The starting design is a 63-residue minibinder that lays one face of its four-stranded sheet against the strands and loops of its target, a cyanovirin-N domain-containing protein from the Colletotrichum orchidearum species complex. All structures and binding outcomes described here are computed, not measured.

The target sequence, possibly one domain of the protein, is: MKAINALVLPALLANGALAGFSGFMGNCKFMAFSRGKDEKNPAIIYECPLKDGAEWPHISCSMVQLNDCFANRGGKLVISERGNFGHSCENCRYDPDNGVLDCQCGDGAGGKKDTYIWIGESVRTAAYGKVHCYGIIPGANCNF

The starting binder sequence is: MKYEFDIQFEDKENGRYIAVVRDEDGNEDIVPAVVKDGEIVKAMNAEDKELLDQLLDKIKEIE

The two are predicted to dock like this:
């Protein structure tokens, strides 16, 4: 178990700090996380209603390549358009209950650091039930 | 080949599943599948019968 949830104390300090409950995570259903081929292309899949209360088939599915949303800067995950963090990180995990991506990332000096980021800092909902970061069009090959 | 499966999404009412599949080399891929009348009638990202047979067996275990 990661101590990051207790450290953030999000339920006590900020009305929208857990934006996953009121943002895309509050409206959308987690479907999958994969580290991708070669474990360097982590992706999440979320399903969102086209309008409030809609159910399948009136939903949209988005596959977001997290390399489009974050970078590794010296062993720390940060938001960055097309930052490609997956090429210098490994053992990535995603906790859909709190929206946290956790990886071991190269620090630029031959070592690796444990690091995490709440993906809601970059990942957003958009019109038509889409989920994206930086307006980059998500994959739709999960719409079946 | 023997695959490892993690069914991360299940919609039993509509027969929709998403599995994360890991092969013997440790590569992961996402396989969305539709099951109807006990058979996979549609799958994406996978056409290998051996994989699909094993996926169906896994889906039946969780039902």
């Amino acid at each position: 178990m990661k101590a990051i949830n207790a450290l953030v104390l999000p339920a006590l300090l900020a009305n929208g700090a857990l934006a996953g409950f009121s943002g895309f995570m509050g409206n959308c259903k987690f479907m999958a996380f994969s580290r991708g081929k070669d474990e360097k292309n982590p992706a999440i899949i979320y399903e969102c209603p086209l309008k409030d209360g809609a159910e399948w088939p009136h939903i949209s599915c988005s596959m977001v390549q997290l390399n489009d949303c974050f970078a590794n800067r010296g062993g720390k995950l940060v938001i960055s358009e097309r930052g490609n963090f997956g090429h210098s990180c490994e053992n990535c995990r995603y906790d859909p209950d709190n929206g946290v991506l956790d990886c071991q990332c190269g620090d630029g000096a031959g070592g690796k650091k444990d690091t995490y980021i709440w993906i809601g800092e970059s990942v957003r909902t958009a019109a038509y039930g889409k989920v994206h970061c930086y307006g980059i069009i998500p994959g739709a090959n999960c719409n079946f | 080949m023997k695959y490892e499966f993690d069914i991360q999404f299940e919609d039993k009412e509509n027969g929709r599943y998403i599995a994360v599949v890991r092969d013997e080399d440790g590569n992961e891929d996402i396989v969305p599948a539709v099951v109807k009348d006990g058979e996979i009638v549609k799958a994406m990202n996978a056409e290998d019968k051996e994989l699909l047979d094993q996926l169906l067996d896994k889906i039946k275990e969780i039902e």

On the binder's first strand, Gln8 hydrogen-bonds to the backbone of target Phe33. Binder Phe9 and Ile18 cover target Met31, while binder Ile18, Pro32 and Val34 gather around target Phe144. From the binder's second strand, Arg16 and Arg22 form salt bridges with target Glu47 and Glu39, respectively. Each variant is compared with its parent, the best design up to that point.

The first substitution, Val20→His, alters a second-strand residue that rests against target Ser34. If it is engineered into this binder, the target is predicted to find it a far looser partner. No reliable bound arrangement emerges, possibly because the imidazole ring needs more room than this site offers.

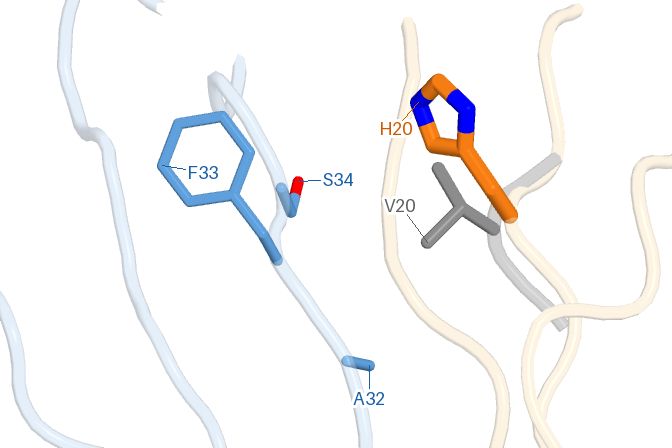
Val20→His is shown near target Ala32, Phe33 and Ser34, with the old side chain gray, the new one orange and target residues blue. These views use one predicted model apiece and draw its polar contacts as dashes; the text goes by what most predictions agree on, which may be fewer bonds.

Asp29→Thr replaces a third-strand residue that only grazes target Ser34. Next to the parent, this variant is predicted to bind better, and it is carried forward. Thr29 has no persistent target contact, but binder Asn27 now meets target Lys37, and binder Glu28 and Asn45 hydrogen-bond to the backbones of target Gly36 and Asn141. Threonine favors strand conformations, so it may help indirectly by steadying the sheet.

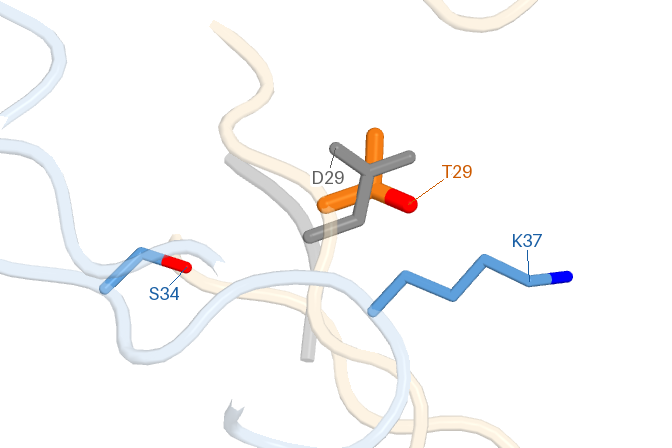
Asp29→Thr is shown with target Ser34 and Lys37.

Val20→Tyr returns to the valine lying against target Ser34. For predicted binding, the substitution is strongly detrimental. The complex cannot be modelled with confidence, which, as with histidine, suggests that a ring is too bulky here.

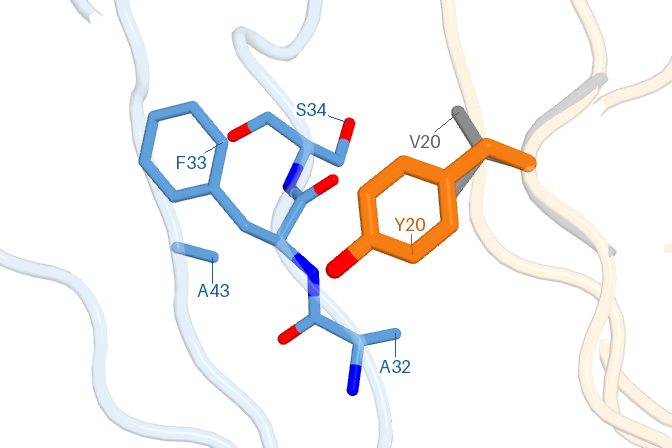
Val20→Tyr is laid onto the parent's pose beside target Ala32, Phe33, Ser34 and Ala43.

Asn27→Tyr and Asn45→Gln are made together. Binder Asn27, on the third strand, touches target Lys37 and bonds to the Asp38 backbone; binder Asn45, in a loop, bonds to both backbone and side chain of target Asn141. With this pair built in, the target is expected to find the binder a looser partner. Tyr27 merely brushes Asp38, Gln45 keeps only the bond to the Asn141 side chain, and binder Glu28 loses target Gly36. The lost backbone hydrogen bonds may explain the decline, though neither substitution can be blamed alone.

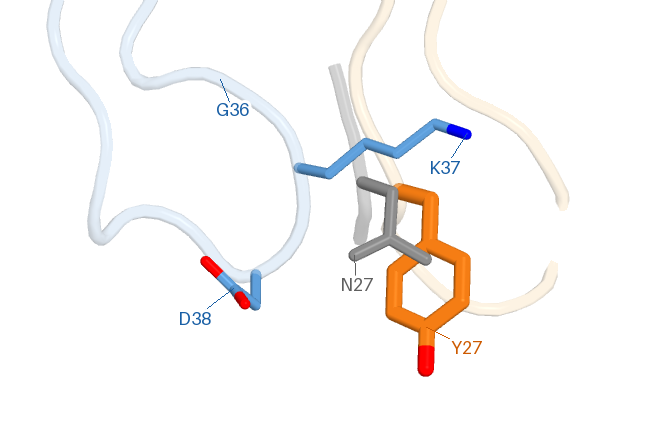
Asn27→Tyr is shown with target Gly36, Lys37 and Asp38.

Ile18→Val shortens a second-strand side chain that contacts target Met31 and Phe144. The variant is computed to bind better than the parent and takes its place. Valine retains both contacts, while binder Lys42 gains a hydrogen bond to the Phe144 backbone and binder Met44 loses touch with that residue. The smaller side chain may let the surfaces settle together differently.

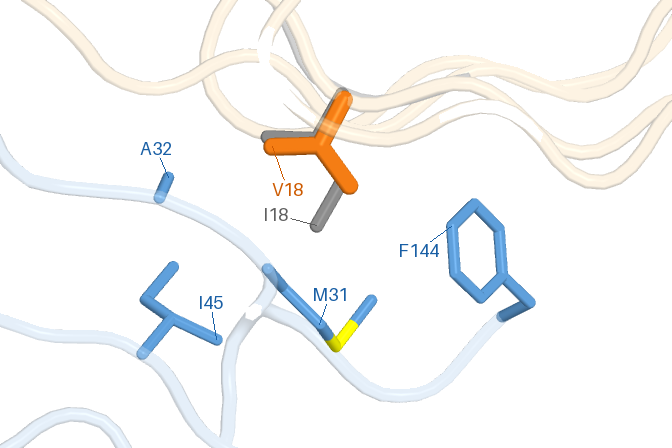
Ile18→Val is shown among target Met31, Ala32, Ile45 and Phe144.

Val34→Leu lengthens a third-strand residue that leans on target Phe144. For modelled binding, the change is beneficial, and it is retained. Leucine makes only glancing contact with Phe144 in this model, so the contacts do not explain the gain.

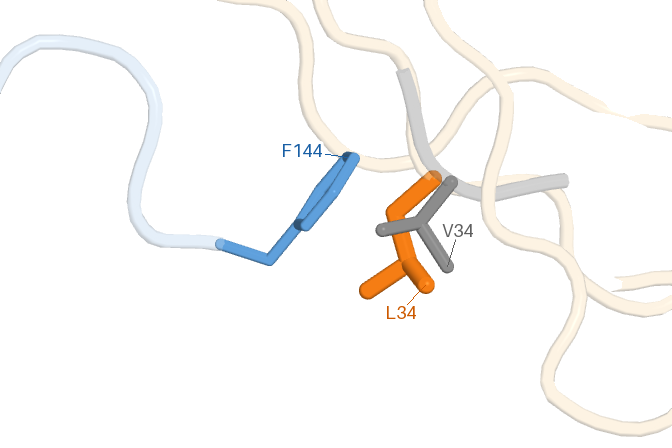
Val34→Leu is shown beside target Phe144.

Asn27→Gln extends the amide that meets target Lys37 and the Asp38 backbone. If it is introduced, the target is predicted to find an essentially unchanged partner, so the parent stands. Glutamine keeps the backbone bond and adds one to the Asp38 side chain but leaves Lys37, while binder Glu28 trades its bond to target Gly36 for one to Ser34. These gains and losses plausibly cancel.

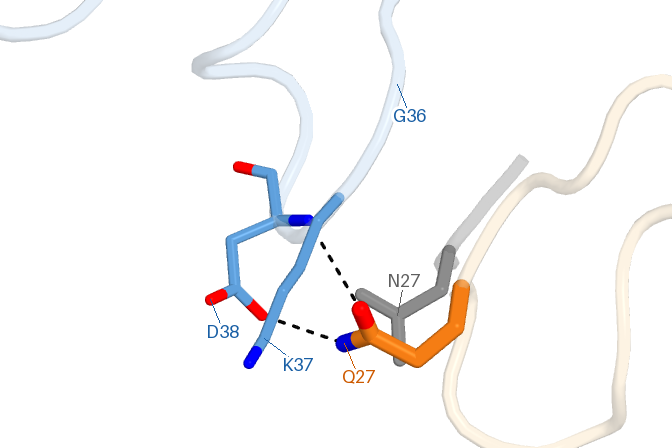
Asn27→Gln is shown with target Gly36, Lys37 and Asp38.

Phe9→Pro replaces a first-strand ring that, in this parent, lies against target Met31 and Glu47. Next to the parent, the variant is predicted to bind far worse, and it finds no convincing position on the target. Proline removes both the aromatic surface and a backbone hydrogen-bond donor, so it probably disrupts the strand as well as the contact.

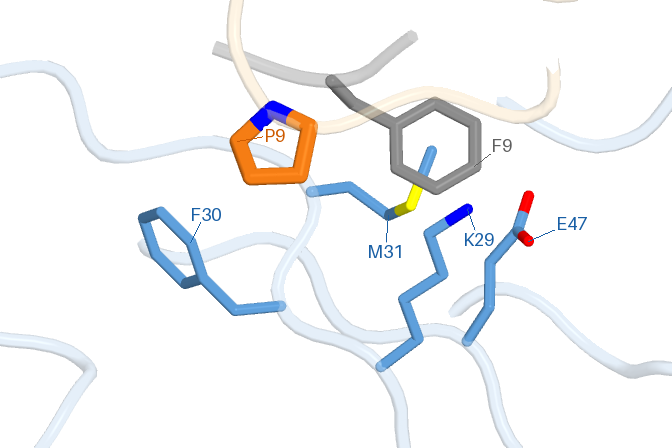
Phe9→Pro is shown with target Lys29, Phe30, Met31 and Glu47.

Asn27→Asp is combined with Met44→Lys. The asparagine contacts target Lys37 and Asp38, and the fourth-strand methionine lies along target Asn141, Cys142 and Asn143. For predicted binding, the pair is beneficial, and both are carried forward. Asp27 preserves the bond to the Asp38 backbone and adds a salt bridge with Lys37, despite the nearby negative charge of Asp38. Lys44 touches target Asn141 and Phe144 and bonds to the Asn143 backbone, although binder Asn45 loses its bond to the Asn141 backbone. Either new polar interaction could account for the gain.

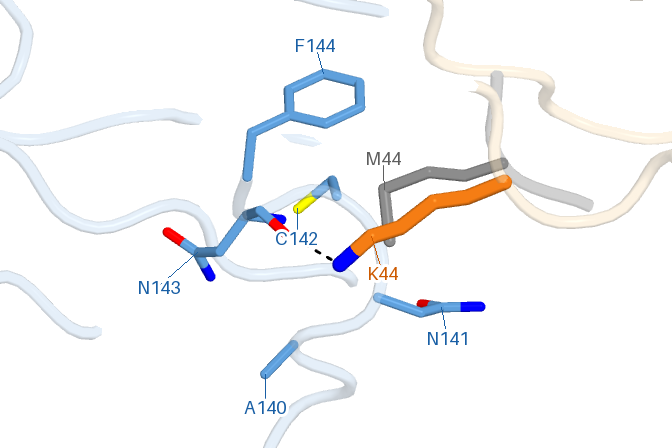
Met44→Lys is shown along target Ala140 through Phe144.

Gln8→Arg alters the residue that rests on target Ala32 and bonds to the Phe33 backbone. With arginine here, the target is expected to find the binder a much looser partner. The Ala32 contact survives, but the hydrogen bond disappears and binder Val18 parts from target Met31. Glutamine's amide probably matches this stretch of backbone in a way the longer, charged group cannot.

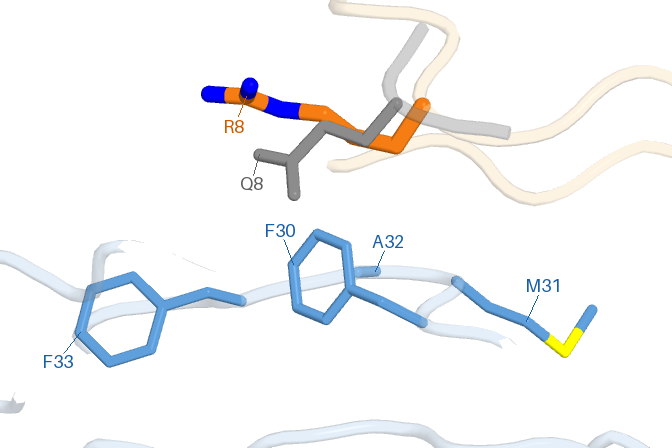
Gln8→Arg is shown with target Phe30, Met31, Ala32 and Phe33.

Asn14→Leu changes a loop residue that touches target Trp56. In the predictions, variant and parent bind about equally well, and asparagine stays. Leucine meets the same ring, while binder Ile30 loses contact with target Met63. Extra hydrophobicity in this loop appears to offer little.

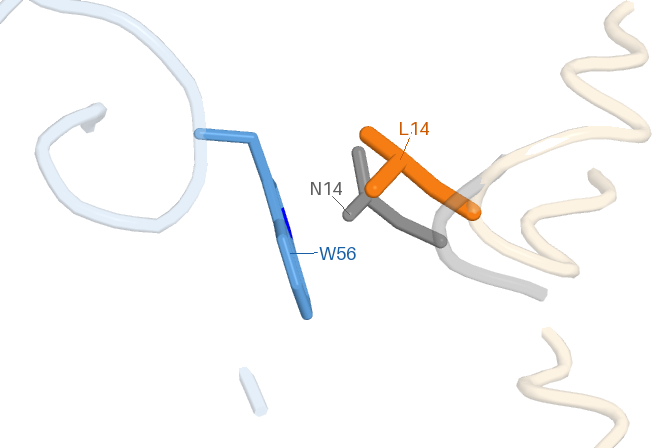
Asn14→Leu is shown beside target Trp56.

Asn45→Ile replaces the binder loop amide that hydrogen-bonds to target Asn141. For computed binding, this is detrimental. The isoleucine finds no lasting contact, and binder Ile30 again loses target Met63. A nonpolar side chain cannot supply the hydrogen bond, which may matter when nothing compensates for it.

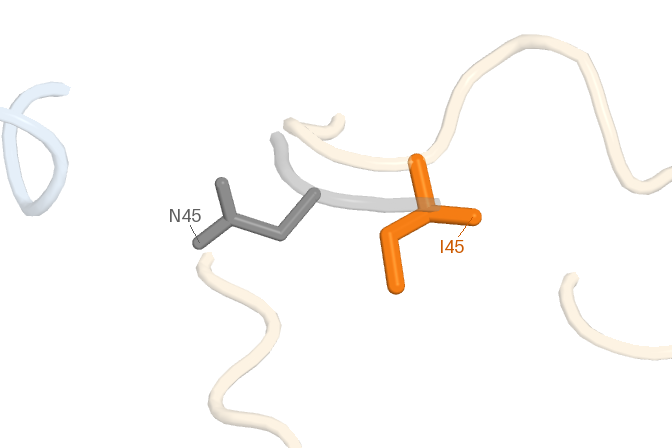
Asn45→Ile is shown with the parent laid onto the variant's pose and no target residue near enough to draw.

Arg22→Met neutralizes a residue that pairs with target Glu39 but also lies near the like-charged target Arg35. If it is engineered in, the target is predicted to find a far looser partner. No dependable complex results, suggesting that the salt bridge is worth much more than any relief from repulsion.

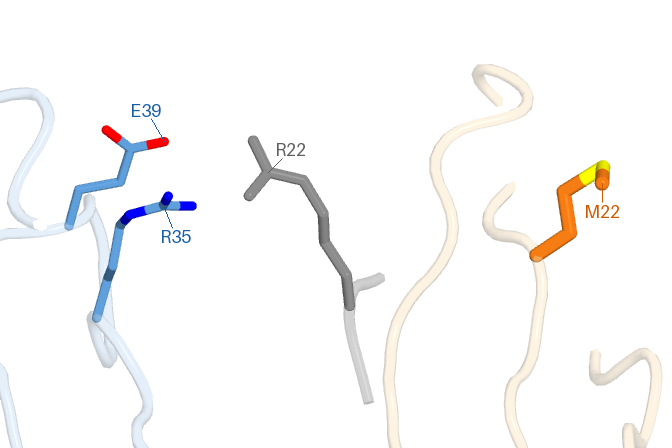
Arg22→Met is laid onto the parent's pose beside target Arg35 and Glu39.

Val20→Asn places an amide where valine meets target Ser34. Next to the parent, the variant is predicted to bind about equally well, and it is not adopted. Asparagine keeps the contact and adds a hydrogen bond to the serine. Since this small polar residue is tolerated whereas histidine and tyrosine are not, size seems to matter more than polarity.

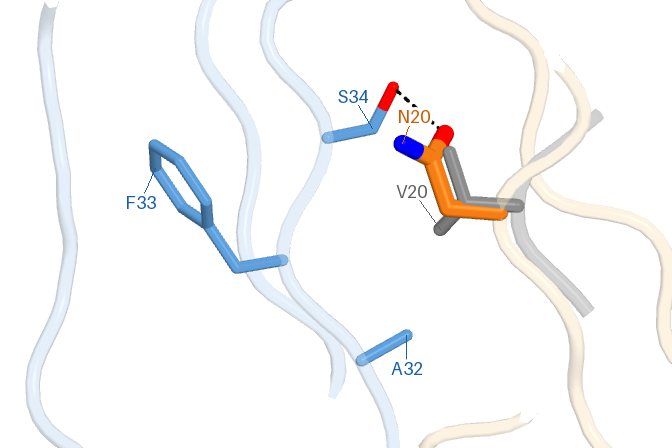
Val20→Asn is shown with target Ala32, Phe33 and Ser34.

Pro32→Met is paired with Asn45→Ile. The third-strand proline contacts target Cys142 and Phe144, and the asparagine bonds to target Asn141. For predicted binding, the combination is roughly neutral, leaving the parent in place. Met32 keeps proline's contacts and also reaches target Met31 and Cys61, while the new isoleucine only skims target Ile45 and Met63. Because Asn45→Ile alone is unfavorable, methionine's wider nonpolar contact may be offsetting that cost.

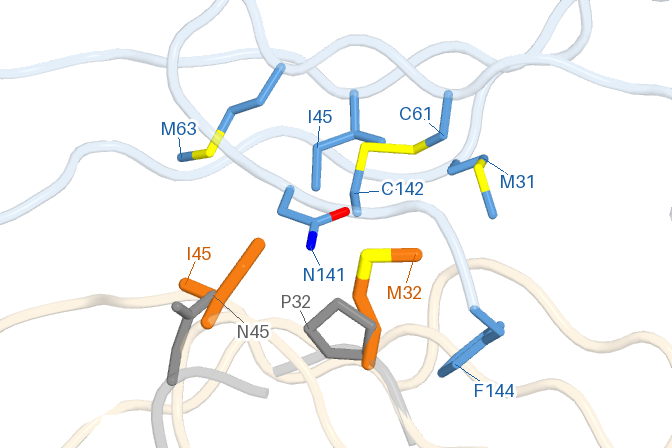
Pro32→Met and Asn45→Ile are shown with target Met31, Ile45, Cys61, Met63, Asn141, Cys142 and Phe144.

Gln8→Lys revisits the glutamine that engages target Ala32 and the Phe33 backbone. With lysine installed, the target is expected to find the binder a much looser partner. Lysine touches Ala32 without making the hydrogen bond; binder Val20 also leaves target Ser34, and binder Glu28 loses its salt bridge with target Arg35. The parallel with arginine points to the missing bond, although added positive charge could also contribute.

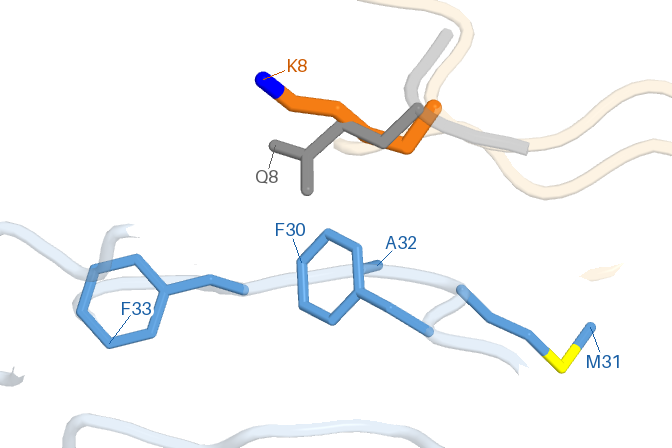
Gln8→Lys is shown with target Phe30, Met31, Ala32 and Phe33.

Ala33→Met enlarges a third-strand residue that scarcely reaches target Phe144. Compared with the parent, the variant is predicted to bind worse. Methionine's contact is just as marginal, so the interface offers no clear explanation.

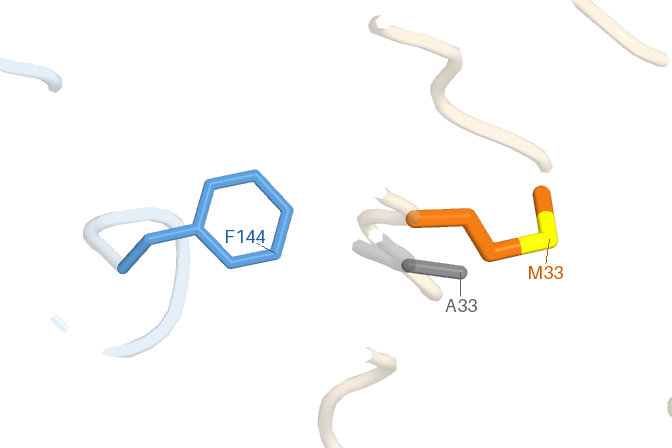
Ala33→Met is shown beside target Phe144.

The best design overall carries Ile18→Val, Asn27→Asp, Asp29→Thr, Val34→Leu and Met44→Lys. It is predicted to bind far better than the starting design, through a confidently modelled interface.

Its sequence is: MKYEFDIQFEDKENGRYVAVVRDEDGDETIVPALVKDGEIVKAKNAEDKELLDQLLDKIKEIE

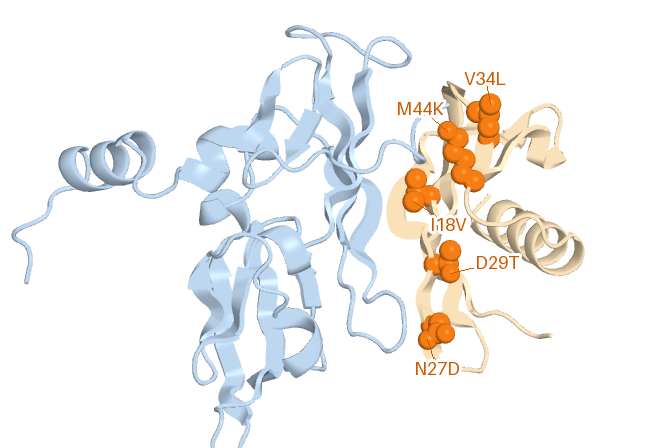
The final complex is shown with the target pale blue, the binder pale orange and the side chains that differ from the start as orange spheres.

Against this target, the predictions favor a sheet that combines nonpolar packing with well-placed polar groups. Binder Phe9 and Val18 cover target Met31, binder Ile30 meets target Ile45 and Met63, and binder Pro32 and Leu34 rest against target Phe144 in the final model. The preferred polar anchors are glutamine at binder position 8, for the target Phe33 backbone, and arginine at 22, for target Glu39. They are supported by binder Asn45, bonded to target Asn141, and by the jointly introduced Asp27 and Lys44, facing target Lys37 and Asn143. Binder Arg16 and Glu28 also form salt bridges, though no variant tests them.

Binder position 20 is best kept small, as valine or asparagine; 29 favors threonine over aspartate, and 14 accepts asparagine or leucine. The predictions argue against rings at 20, proline at 9, long cationic side chains at 8, methionine at 22 or 33, and uncompensated loss of the amide at 45.